Mutating a nanobody against SRP54

The target is a portion of isoform 2 of SRP54, a subunit of the signal recognition particle, which guides newly made proteins to the endoplasmic reticulum. The site is a mostly helical surface that includes a short loop, and the binder is a nanobody.

Target sequence: MVLADLGRKITSALRSLSNATIINEEVLNAMLKEVCTALLEADVNIKLVKQLRENVKSAIDLEEMASGLNKRKMIQHAVFKELVKVKVYQHYESINSVLLSPF

Starting nanobody: QVQLQESGGGLVQAGGSLRLSCAASGSTSGIDAMGWYRQAPGKQRELVAHSVPELGEVYADSVKGRFTISRDNAKNTVYLQMNSLKPEDTAVYYCNARRDYNPYTTVHYWGQGTQVTVSS

Here is the predicted structure of the unmutated complex.
């Protein structure tokens, strides 16, 4: 896996939230699947990938409605928080491009 | 240690089908995921499909809709059904098993590979 591809794929997954009109469980799960797939393709530890998915899902309560914009920011923040852990544990510097990127 | 044995490769005409099998033996109780990679001459080894419990199946974009991974946990065996084969699918296909001991340590086990050749 080319390291630049990981950051690009994760950024693409996160932008799907910015482009979605309605943020529901289906959109959340699809975005998370894209993030997890990119991490698995980059040979990130499976337990870290599973932990990222579960931690993001547990941090987000789609039924306690924030506005669509606020909900997008909450989800992106939760993903960024978990990506910091991946960067630290796995020493994945290519994730920096996602963490430093504006949305 | 984990040993992986692939089978089912061969020569097939474009549009045809093959089914690959991979049996794991040895210390198999800690295997976290199994899957298939491939390597064409002059290219890097690439993921074809993974079966990861709780996360589901992952496929490379180039094989989605044509390839199906399945797993028999009782036999520690993973299968790759390959349909609508194309010449670009020609490669050595490797079975992979992953064991993740902790967040810092991942071990990969590889088979010896099986050749798949798709003629035009």
């Amino acid at each position: 896996m080319v390291l630049a591809d990981l950051g690009r794929k994760i950024t693409s997954a996160l932008r799907s939230l910015s482009n979605a009109t309605i943020i529901n469980e289906e959109v959340l799960n699809a975005m998370l699947k894209e993030v997890c797939t990119a991490l698995l393709e980059a040979d990130v530890n499976i337990k870290l990938v599973k932990q990222l998915r579960e931690n993001v899902k547990s941090a987000i309560d789609l039924e306690e409605m924030a506005s669509g914009l606020n909900k997008r920011k909450m989800i992106q923040h939760a993903v960024f928080k978990e990506l910091v852990k991946v960067k630290v544990y796995q020493h994945y510097e290519s994730i920096n491009s996602v963490l430093l990127s504006p949305f | 240690q984990v040993q992986l044995q692939e089978s089912g490769g061969g020569l097939v005409q474009a549009g045809g089908s093959l089914r690959l099998s991979c049996a794991a033996s040895g210390s198999t109780s800690g295997i976290d995921a199994m899957g298939w990679y491939r390597q064409a001459p002059g290219k890097q080894r690439e993921l074809v499909a993974h079966s990861v419990p709780e996360l589901g199946e992952v496929y490379a974009d180039s094989v989605k809709g044509r390839f199906t991974i399945s797993r028999d946990n009782a036999k520690n065996t993973v299968y790759l059904q390959m349909n609508s084969l194309k010449p670009e699918d020609t490669a050595v296909y490797y079975c992979n098993a992953r064991r993740d001991y902790n967040p810092y340590t991942t071990v990969h086990y590889w088979g010896q590979g099986t050749q798949v050749t798709v003629s035009s």

On the target, one helix presents Lys33, Cys36, Thr37, Leu40 and Glu41. The loop of Asp43, Val44 and Asn45 leads into a helix bearing Ile46, Lys47, Val49, Lys50 and Arg53, while Tyr89 contributes from farther along the chain. The nanobody meets the helices mainly with its CDR2 loop and the target loop with CDR3. Numbering runs sequentially along each chain, without an antibody numbering scheme.

Every structure and binding outcome here comes from computation rather than experiment. Each design adds nanobody mutations to the running best, initially the starting sequence, and only improvements are carried forward.

The first design is D100G+Y104F, in CDR3. Asp100 lies against target Asn45 and Ile46 and hydrogen-bonds to the Ile46 backbone, while Tyr104 rests on target Tyr89. Predicted affinity falls steeply, and no reliable binding arrangement emerges. Glycine may cost a hydrogen bond and loosen the loop, but the two effects cannot be separated.

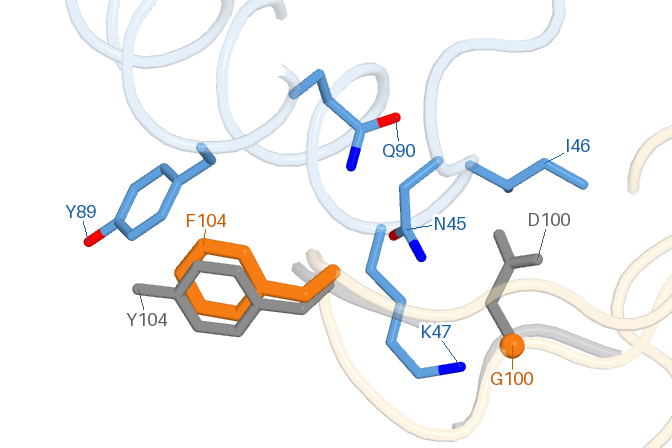
D100G+Y104F, with old side chains gray, new ones orange, and target residues, including Asn45, Ile46 and Tyr89, blue. The close-ups each come from a single predicted structure, whose polar contacts are dashed; the discussion ignores those that don't recur across predictions.

Next, N102S shortens a CDR3 residue whose backbone hydrogen-bonds to target Asn45. Computed binding is essentially unchanged, so the starting sequence stays. Serine makes the same bond, as is reasonable for a contact that uses the main chain.

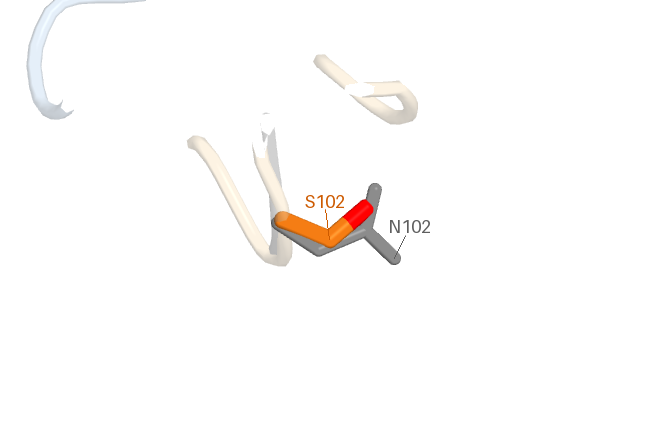
N102S, with no target residue near enough to draw.

D32Y+V52M+L55W+N102I spans all three CDRs. Asp32 forms a salt bridge with target Lys47, Val52 touches target Ile46, Leu55 sits among target Leu40, Val49, Lys50 and Arg53, and Asn102 bonds to target Asn45. The calculation strongly disfavors the set and cannot place it with confidence. Crowding by tryptophan and loss of the charge pair are both plausible causes.

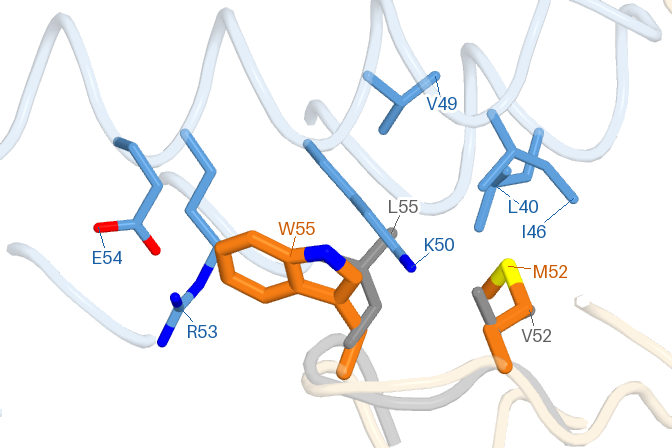
L55W and V52M near target Leu40, Ile46, Val49, Lys50 and Arg53.

D32Q+R98G changes the partner of target Lys47 together with Arg98 in CDR3, which pairs with target Asp43, bonds to the Val44 backbone and touches Ile46. Computed binding goes down sharply, leaving the complex uncertain. Removing two salt bridges while making CDR3 more flexible may be too much at once.

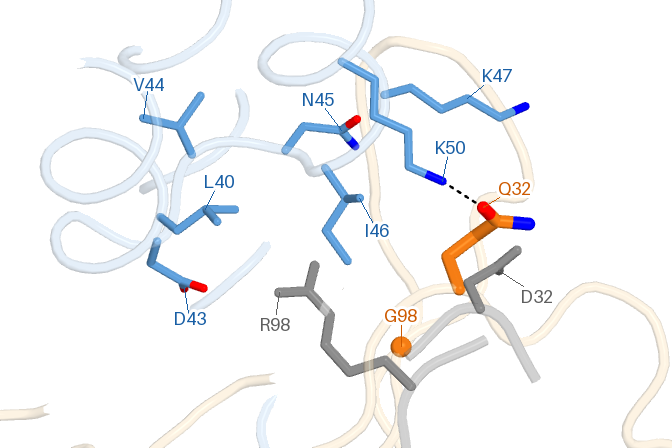
R98G and D32Q with target Asp43, Val44, Ile46 and Lys47.

In E57M+Y104D, the original Glu57 bonds through its backbone to target Lys33, and Tyr104 leans on target Tyr89. Predicted affinity falls. There is no dependable structure to inspect, though aspartate would be a poor substitute for an aromatic packing surface.

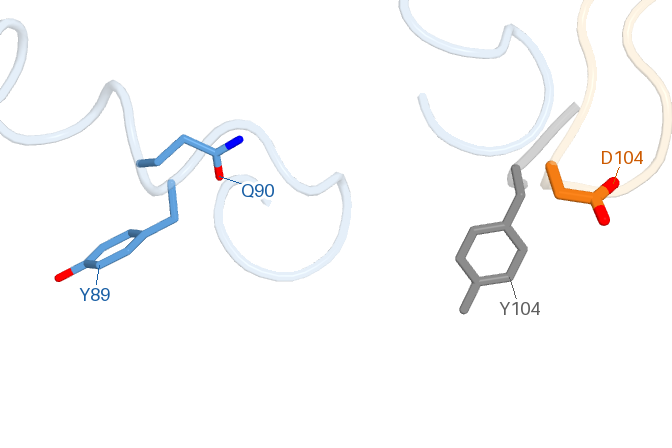
Y104D beside target Tyr89 and Gln90.

E54F replaces the CDR2 glutamate that forms a salt bridge with target Lys50. Predicted affinity rises, and this becomes the running best. Phe54 lies against target Ile46, Val49, Lys50 and Arg53. Its neighbor Leu55 leaves target Val49 and Lys50 for Cys36, Pro53 loses its backbone bond to target Lys50, and Tyr104 gains a bond to the target Tyr89 backbone. Lysine and arginine have long hydrocarbon stems, so this charged patch also offers a greasy surface. Covering it with a ring is probably worth more than a salt bridge competing with water.

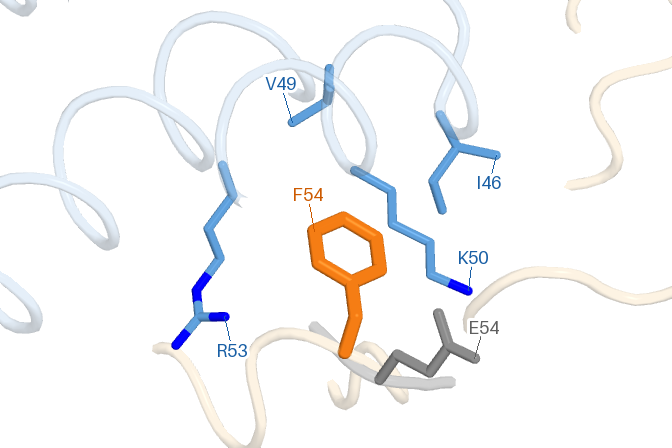
E54F among target Ile46, Val49, Lys50 and Arg53.

With Phe54 in place, A33G+L55F alters Ala33 in CDR1, which only grazes target Ile46, and Leu55, now against target Lys33 and Cys36. The pair is heavily disfavored by the calculation, with no trustworthy placement. A rigid ring may fit badly at position 55, or glycine may unsettle CDR1.

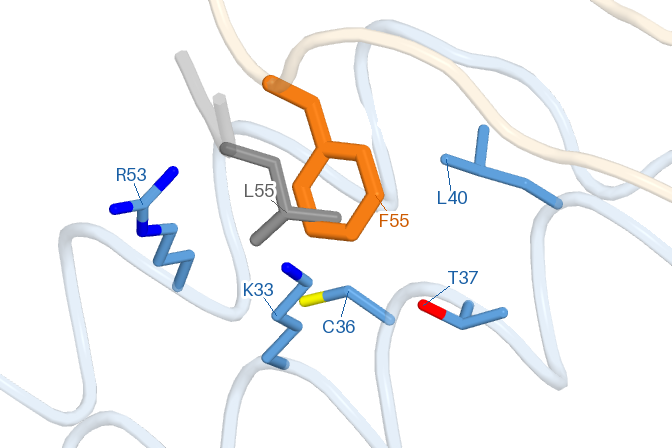
L55F near target Lys33, Cys36 and Thr37.

L55G+R98Y+D100P+Y104H changes that same leucine and part of CDR3. Here Arg98 engages target Leu40, Asp43 and Val44, Asp100 holds target Asn45 and Ile46, and Tyr104 reaches target Tyr89 and His91. Computed binding goes far down, and the nanobody finds no clear position. So many contacts are disturbed that no single mutation can be blamed.

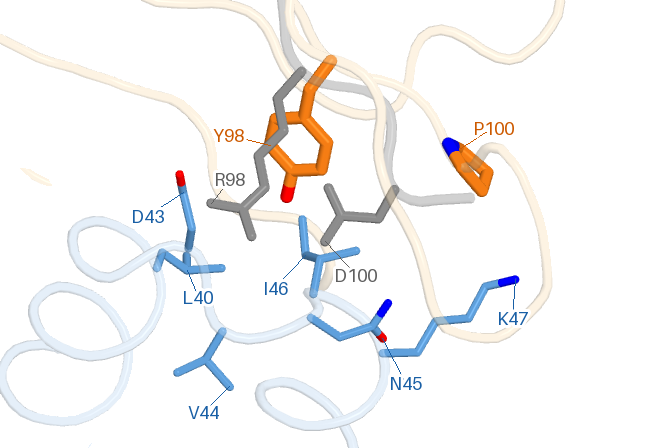
R98Y and D100P by target Leu40 and the stretch from Asp43 to Lys47.

L55M alone exchanges the leucine touching target Lys33 and Cys36 for an unbranched side chain. The calculation disfavors it. Met55 keeps the contact with Cys36 but not Lys33, suggesting that it fills the space less well in these surroundings.

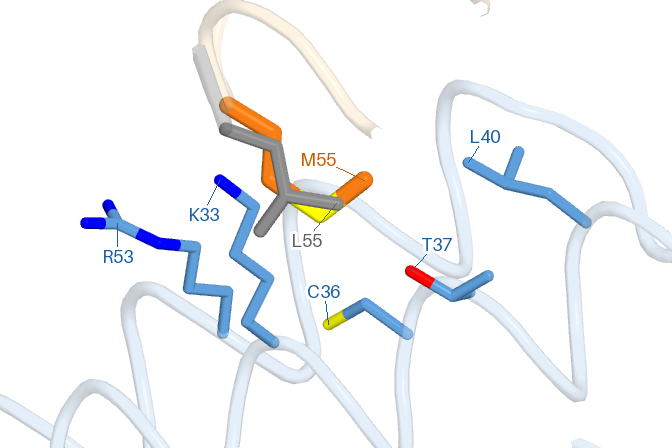
L55M with target Lys33, Cys36, Thr37, Leu40 and Arg53.

R98K swaps one positive residue for another. Arg98 pairs with target Asp43 and hydrogen-bonds to the backbones of target Leu40 and Val44. Predicted affinity holds about level, and arginine stays. Lys98 makes only glancing contact, but nanobody Asp100, Tyr104 and Thr106 gain bonds to the target backbone at Lys47, Asn45 and Asp43, respectively. These may offset what is lost.

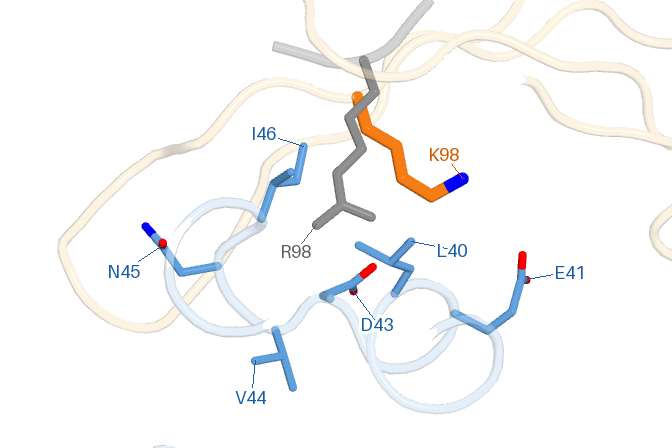
R98K near target Leu40, Glu41, Asp43 and Ile46.

Next comes P53Y+L55M+V58D+R99W. Pro53 and Arg99 have no consistent target contact, Leu55 touches target Lys33 and Cys36, and Val58 touches target Lys33 and Thr37. Computed binding goes up, and all four mutations join the running best.

Tyr53 now covers target Ile46 and Lys50, and Met55 reaches target Lys33, Cys36 and Arg53. Asp58 and the unchanged nanobody His50 both hydrogen-bond to target Thr37, while Trp99 makes no lasting contact. Broader CDR2 packing and partners for the threonine hydroxyl may explain the gain. Since L55M alone is disfavored, it either suits its new neighbors or is outweighed by them.

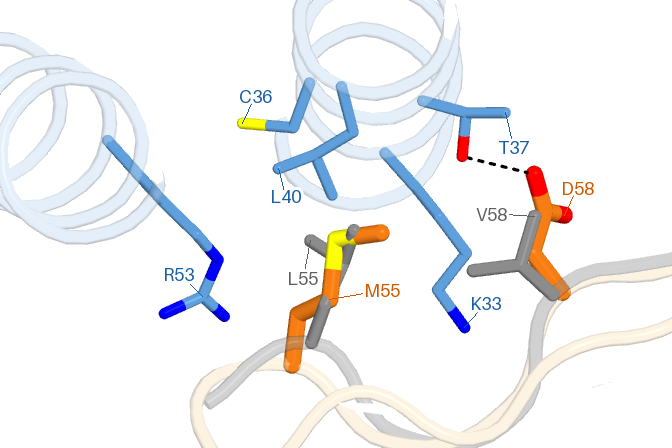
L55M and V58D alongside target Lys33, Cys36, Thr37 and Arg53.

V52R+F54H+M55L+T106Y alters Val52, on target Leu40 and Ile46, and Thr106, on target Asp43, along with the helix contacts of Phe54 and Met55. Predicted affinity falls. The nanobody is modelled in a different position, with Arg52 pairing with target Glu34, His54 and Leu55 near target Ala30, and Tyr106 on target Lys33 and Thr37. A more polar CDR2 may no longer suit the original hydrophobic patch.

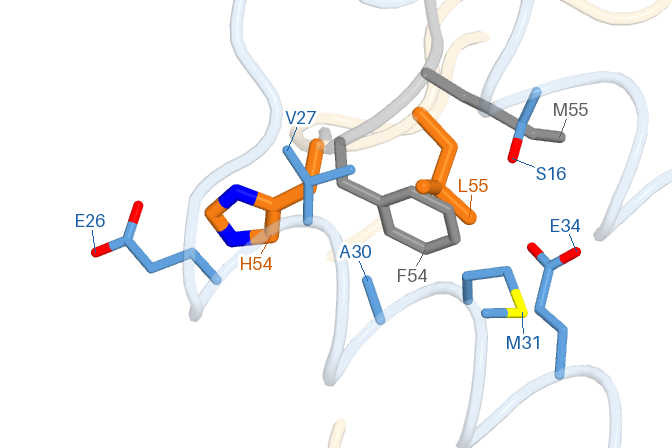
M55L and F54H with target Ser16, Glu26, Ala30, Met31 and Glu34.

D100S+T106S puts serines where Asp100 meets target Asn45 and Ile46 and where Thr106 meets target Asp43. This design is strongly disfavored by the calculation and yields no convincing complex. Serine may be too short to reproduce the aspartate's contacts, although the threonine change could also matter.

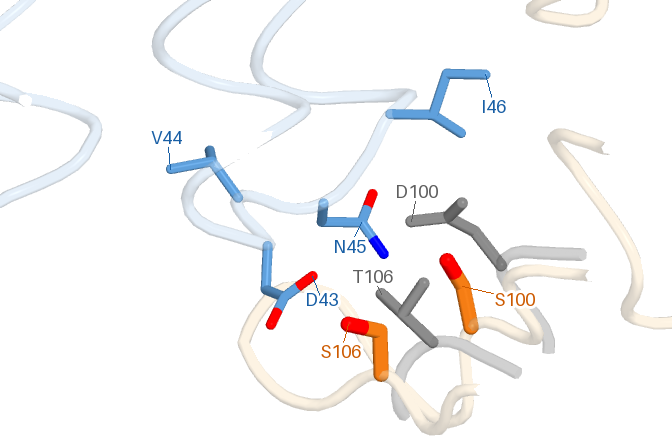
D100S+T106S beside target Asp43, Val44, Asn45 and Ile46.

In A33I+H108S, Ala33 has no stable contact to give up, whereas His108 hydrogen-bonds to target Asp43. The calculation favors the pair, making it the running best. Ile33 rests on target Leu40 and Ile46, and Ser108 has no steady partner. Framework Tyr37 gains a hydrogen bond to target Glu41, and the Phe54 backbone gains one to target Arg53, while Tyr53 and Phe54 leave target Ile46. Isoleucine plausibly covers hydrophobic surface that alanine hardly reaches, but neither mutation is tested alone.

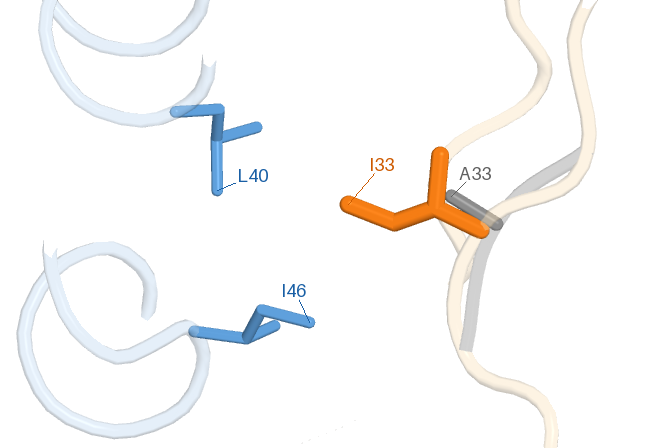
A33I next to target Leu40 and Ile46.

I33A+Y53S+F54D+D58V changes that isoleucine, both CDR2 rings lying on target Lys50, and the aspartate bonded to target Thr37. Predicted affinity falls a long way. The nanobody shifts, Ala33 only brushes target Ile46, and Val58 moves to target Leu40 and Glu41. Ser53 bonds through its backbone to target Lys50 and Asp54 forms a salt bridge with it, apparently too little to replace the lost packing.

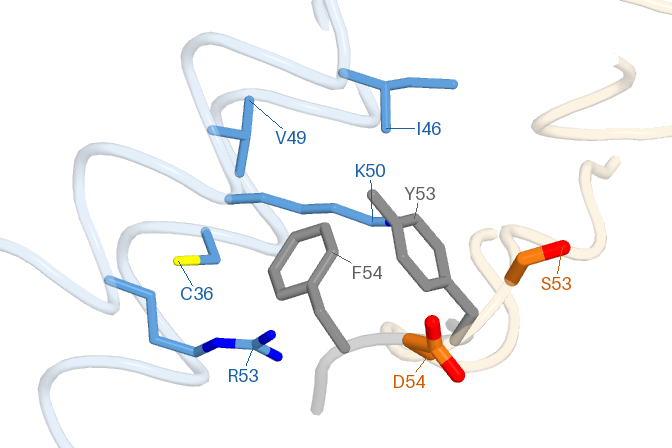
F54D and Y53S near target Ile46, Val49, Lys50 and Arg53.

N102S+P103G replaces two CDR3 residues whose backbones bond to target Asn45. Computed binding scarcely moves, and the running best stands. Both bonds disappear, as do the salt bridge from Arg98 to target Asp43 and some Asp100 contacts. The contacts do not explain why these losses cost so little.

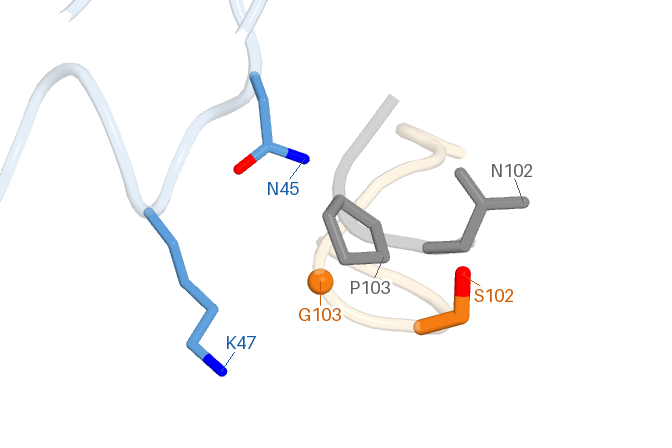
P103G and N102S with target Asn45 and Lys47.

I33A+D100Q+N102R+Y104I trims the side chain on target Leu40 and Ile46 and remodels CDR3. Asp100 bonds to target Asn45 and the backbones of Ile46 and Lys47, Asn102 bonds to target Asn45, and Tyr104 skims target Asn45 and Tyr89. Computed binding goes down greatly, with no well-defined complex. Losing Ile33 and Asp100 together is a likely contributor.

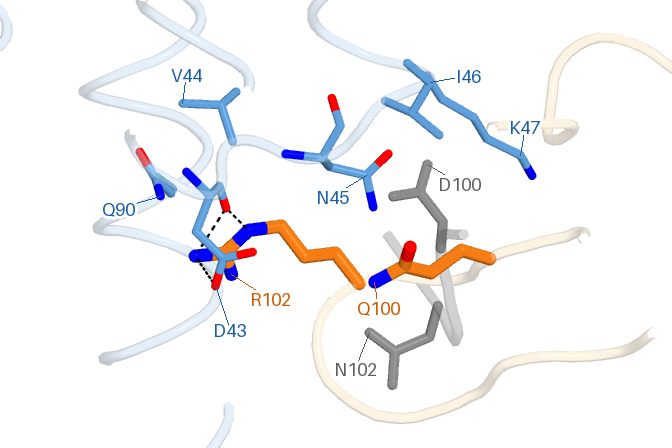
D100Q and N102R by target Asn45, Ile46, Lys47 and Gln90.

Y53P+F54E+M55L+D58V restores the starting CDR2. Tyr53 and Phe54 cover the target helix around Lys50, while Met55 and Asp58 meet the one bearing Lys33 and Thr37. The calculation disfavors this by a wide margin. Glu54 regains its salt bridge with target Lys50, but the nanobody shifts, separating Ile33 from target Leu40 and Tyr37 from target Glu41. The mutated CDR2 therefore seems to help position contacts outside itself.

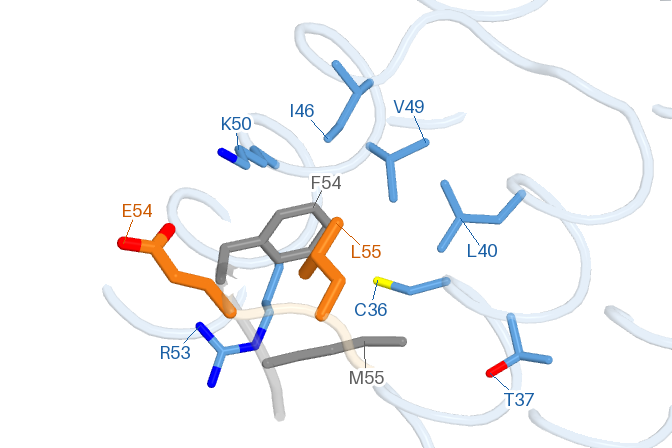
M55L and F54E among target Leu40, Ile46, Lys50 and Arg53.

V107E puts a charge on a CDR3 residue with no persistent target contact. Predicted affinity falls sharply, and the placement becomes unreliable. Interface contacts offer no explanation, though valine may support the shape of the loop.

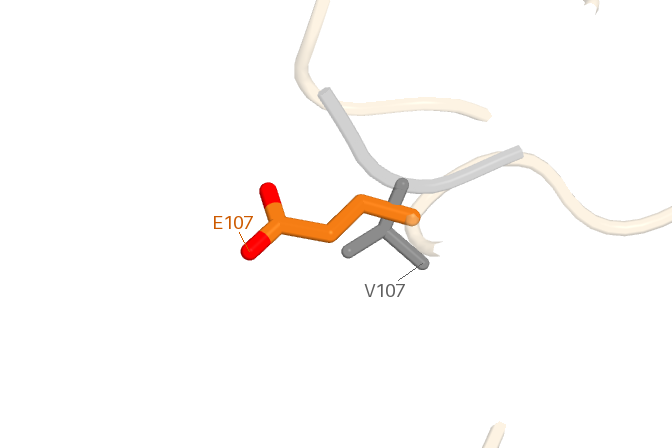
V107E, with no target residue close enough to show.

The overall best design carries A33I+P53Y+E54F+L55M+V58D+R99W+H108S. Its predicted affinity is far above that of the starting nanobody, and its interface is modelled with moderate confidence.

Final nanobody: QVQLQESGGGLVQAGGSLRLSCAASGSTSGIDIMGWYRQAPGKQRELVAHSVYFMGEDYADSVKGRFTISRDNAKNTVYLQMNSLKPEDTAVYYCNARWDYNPYTTVSYWGQGTQVTVSS

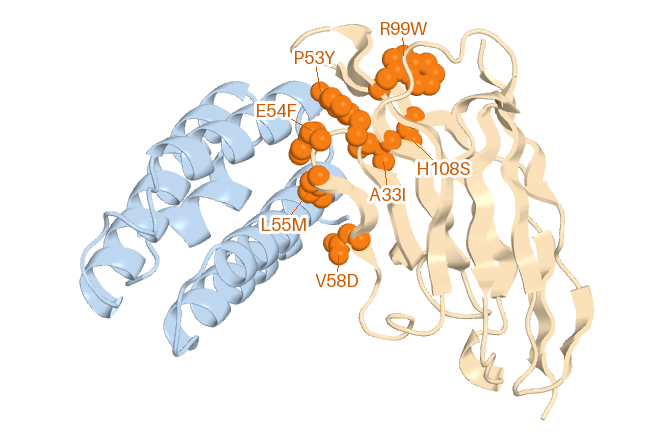
The whole final complex, with the target pale blue, the nanobody pale orange, and side chains that differ from the start as orange spheres.

Against this target, the predictions favor hydrophobic coverage of the helices, bordered by hydrogen bonds. The clearest preference, supported by a single mutation, is phenylalanine at nanobody position 54, against target Val49, Lys50 and Arg53. Combined mutations support a branched hydrophobic residue at 33 for target Leu40 and Ile46, an aromatic at 53 for target Lys50, and a short hydrogen-bond acceptor at 58 for target Thr37. Methionine at 55 appears in a favored design only alongside other changes.

The favored models also keep nanobody Val52 on target Leu40, His50 bonded to target Thr37, and Tyr37 bonded to target Glu41. In CDR3 they retain a positive residue at 98 near target Glu41 and Asp43, with lysine doing about as well as arginine where tried, and aspartate at 100 facing target Asn45 through Lys47. Every design replacing Asp100 is strongly disfavored, although each carries other mutations. Nanobody positions 102 and 103 tolerate smaller residues.

The predictions argue against trading the ring at 54 for an acid merely to pair with target Lys50, and against glutamate at 107, even though valine there makes no steady contact. Less certainly, because the evidence comes from combined mutations, they discourage aromatics or glycine at 55, arginine at 52, and removal of the charge at 98.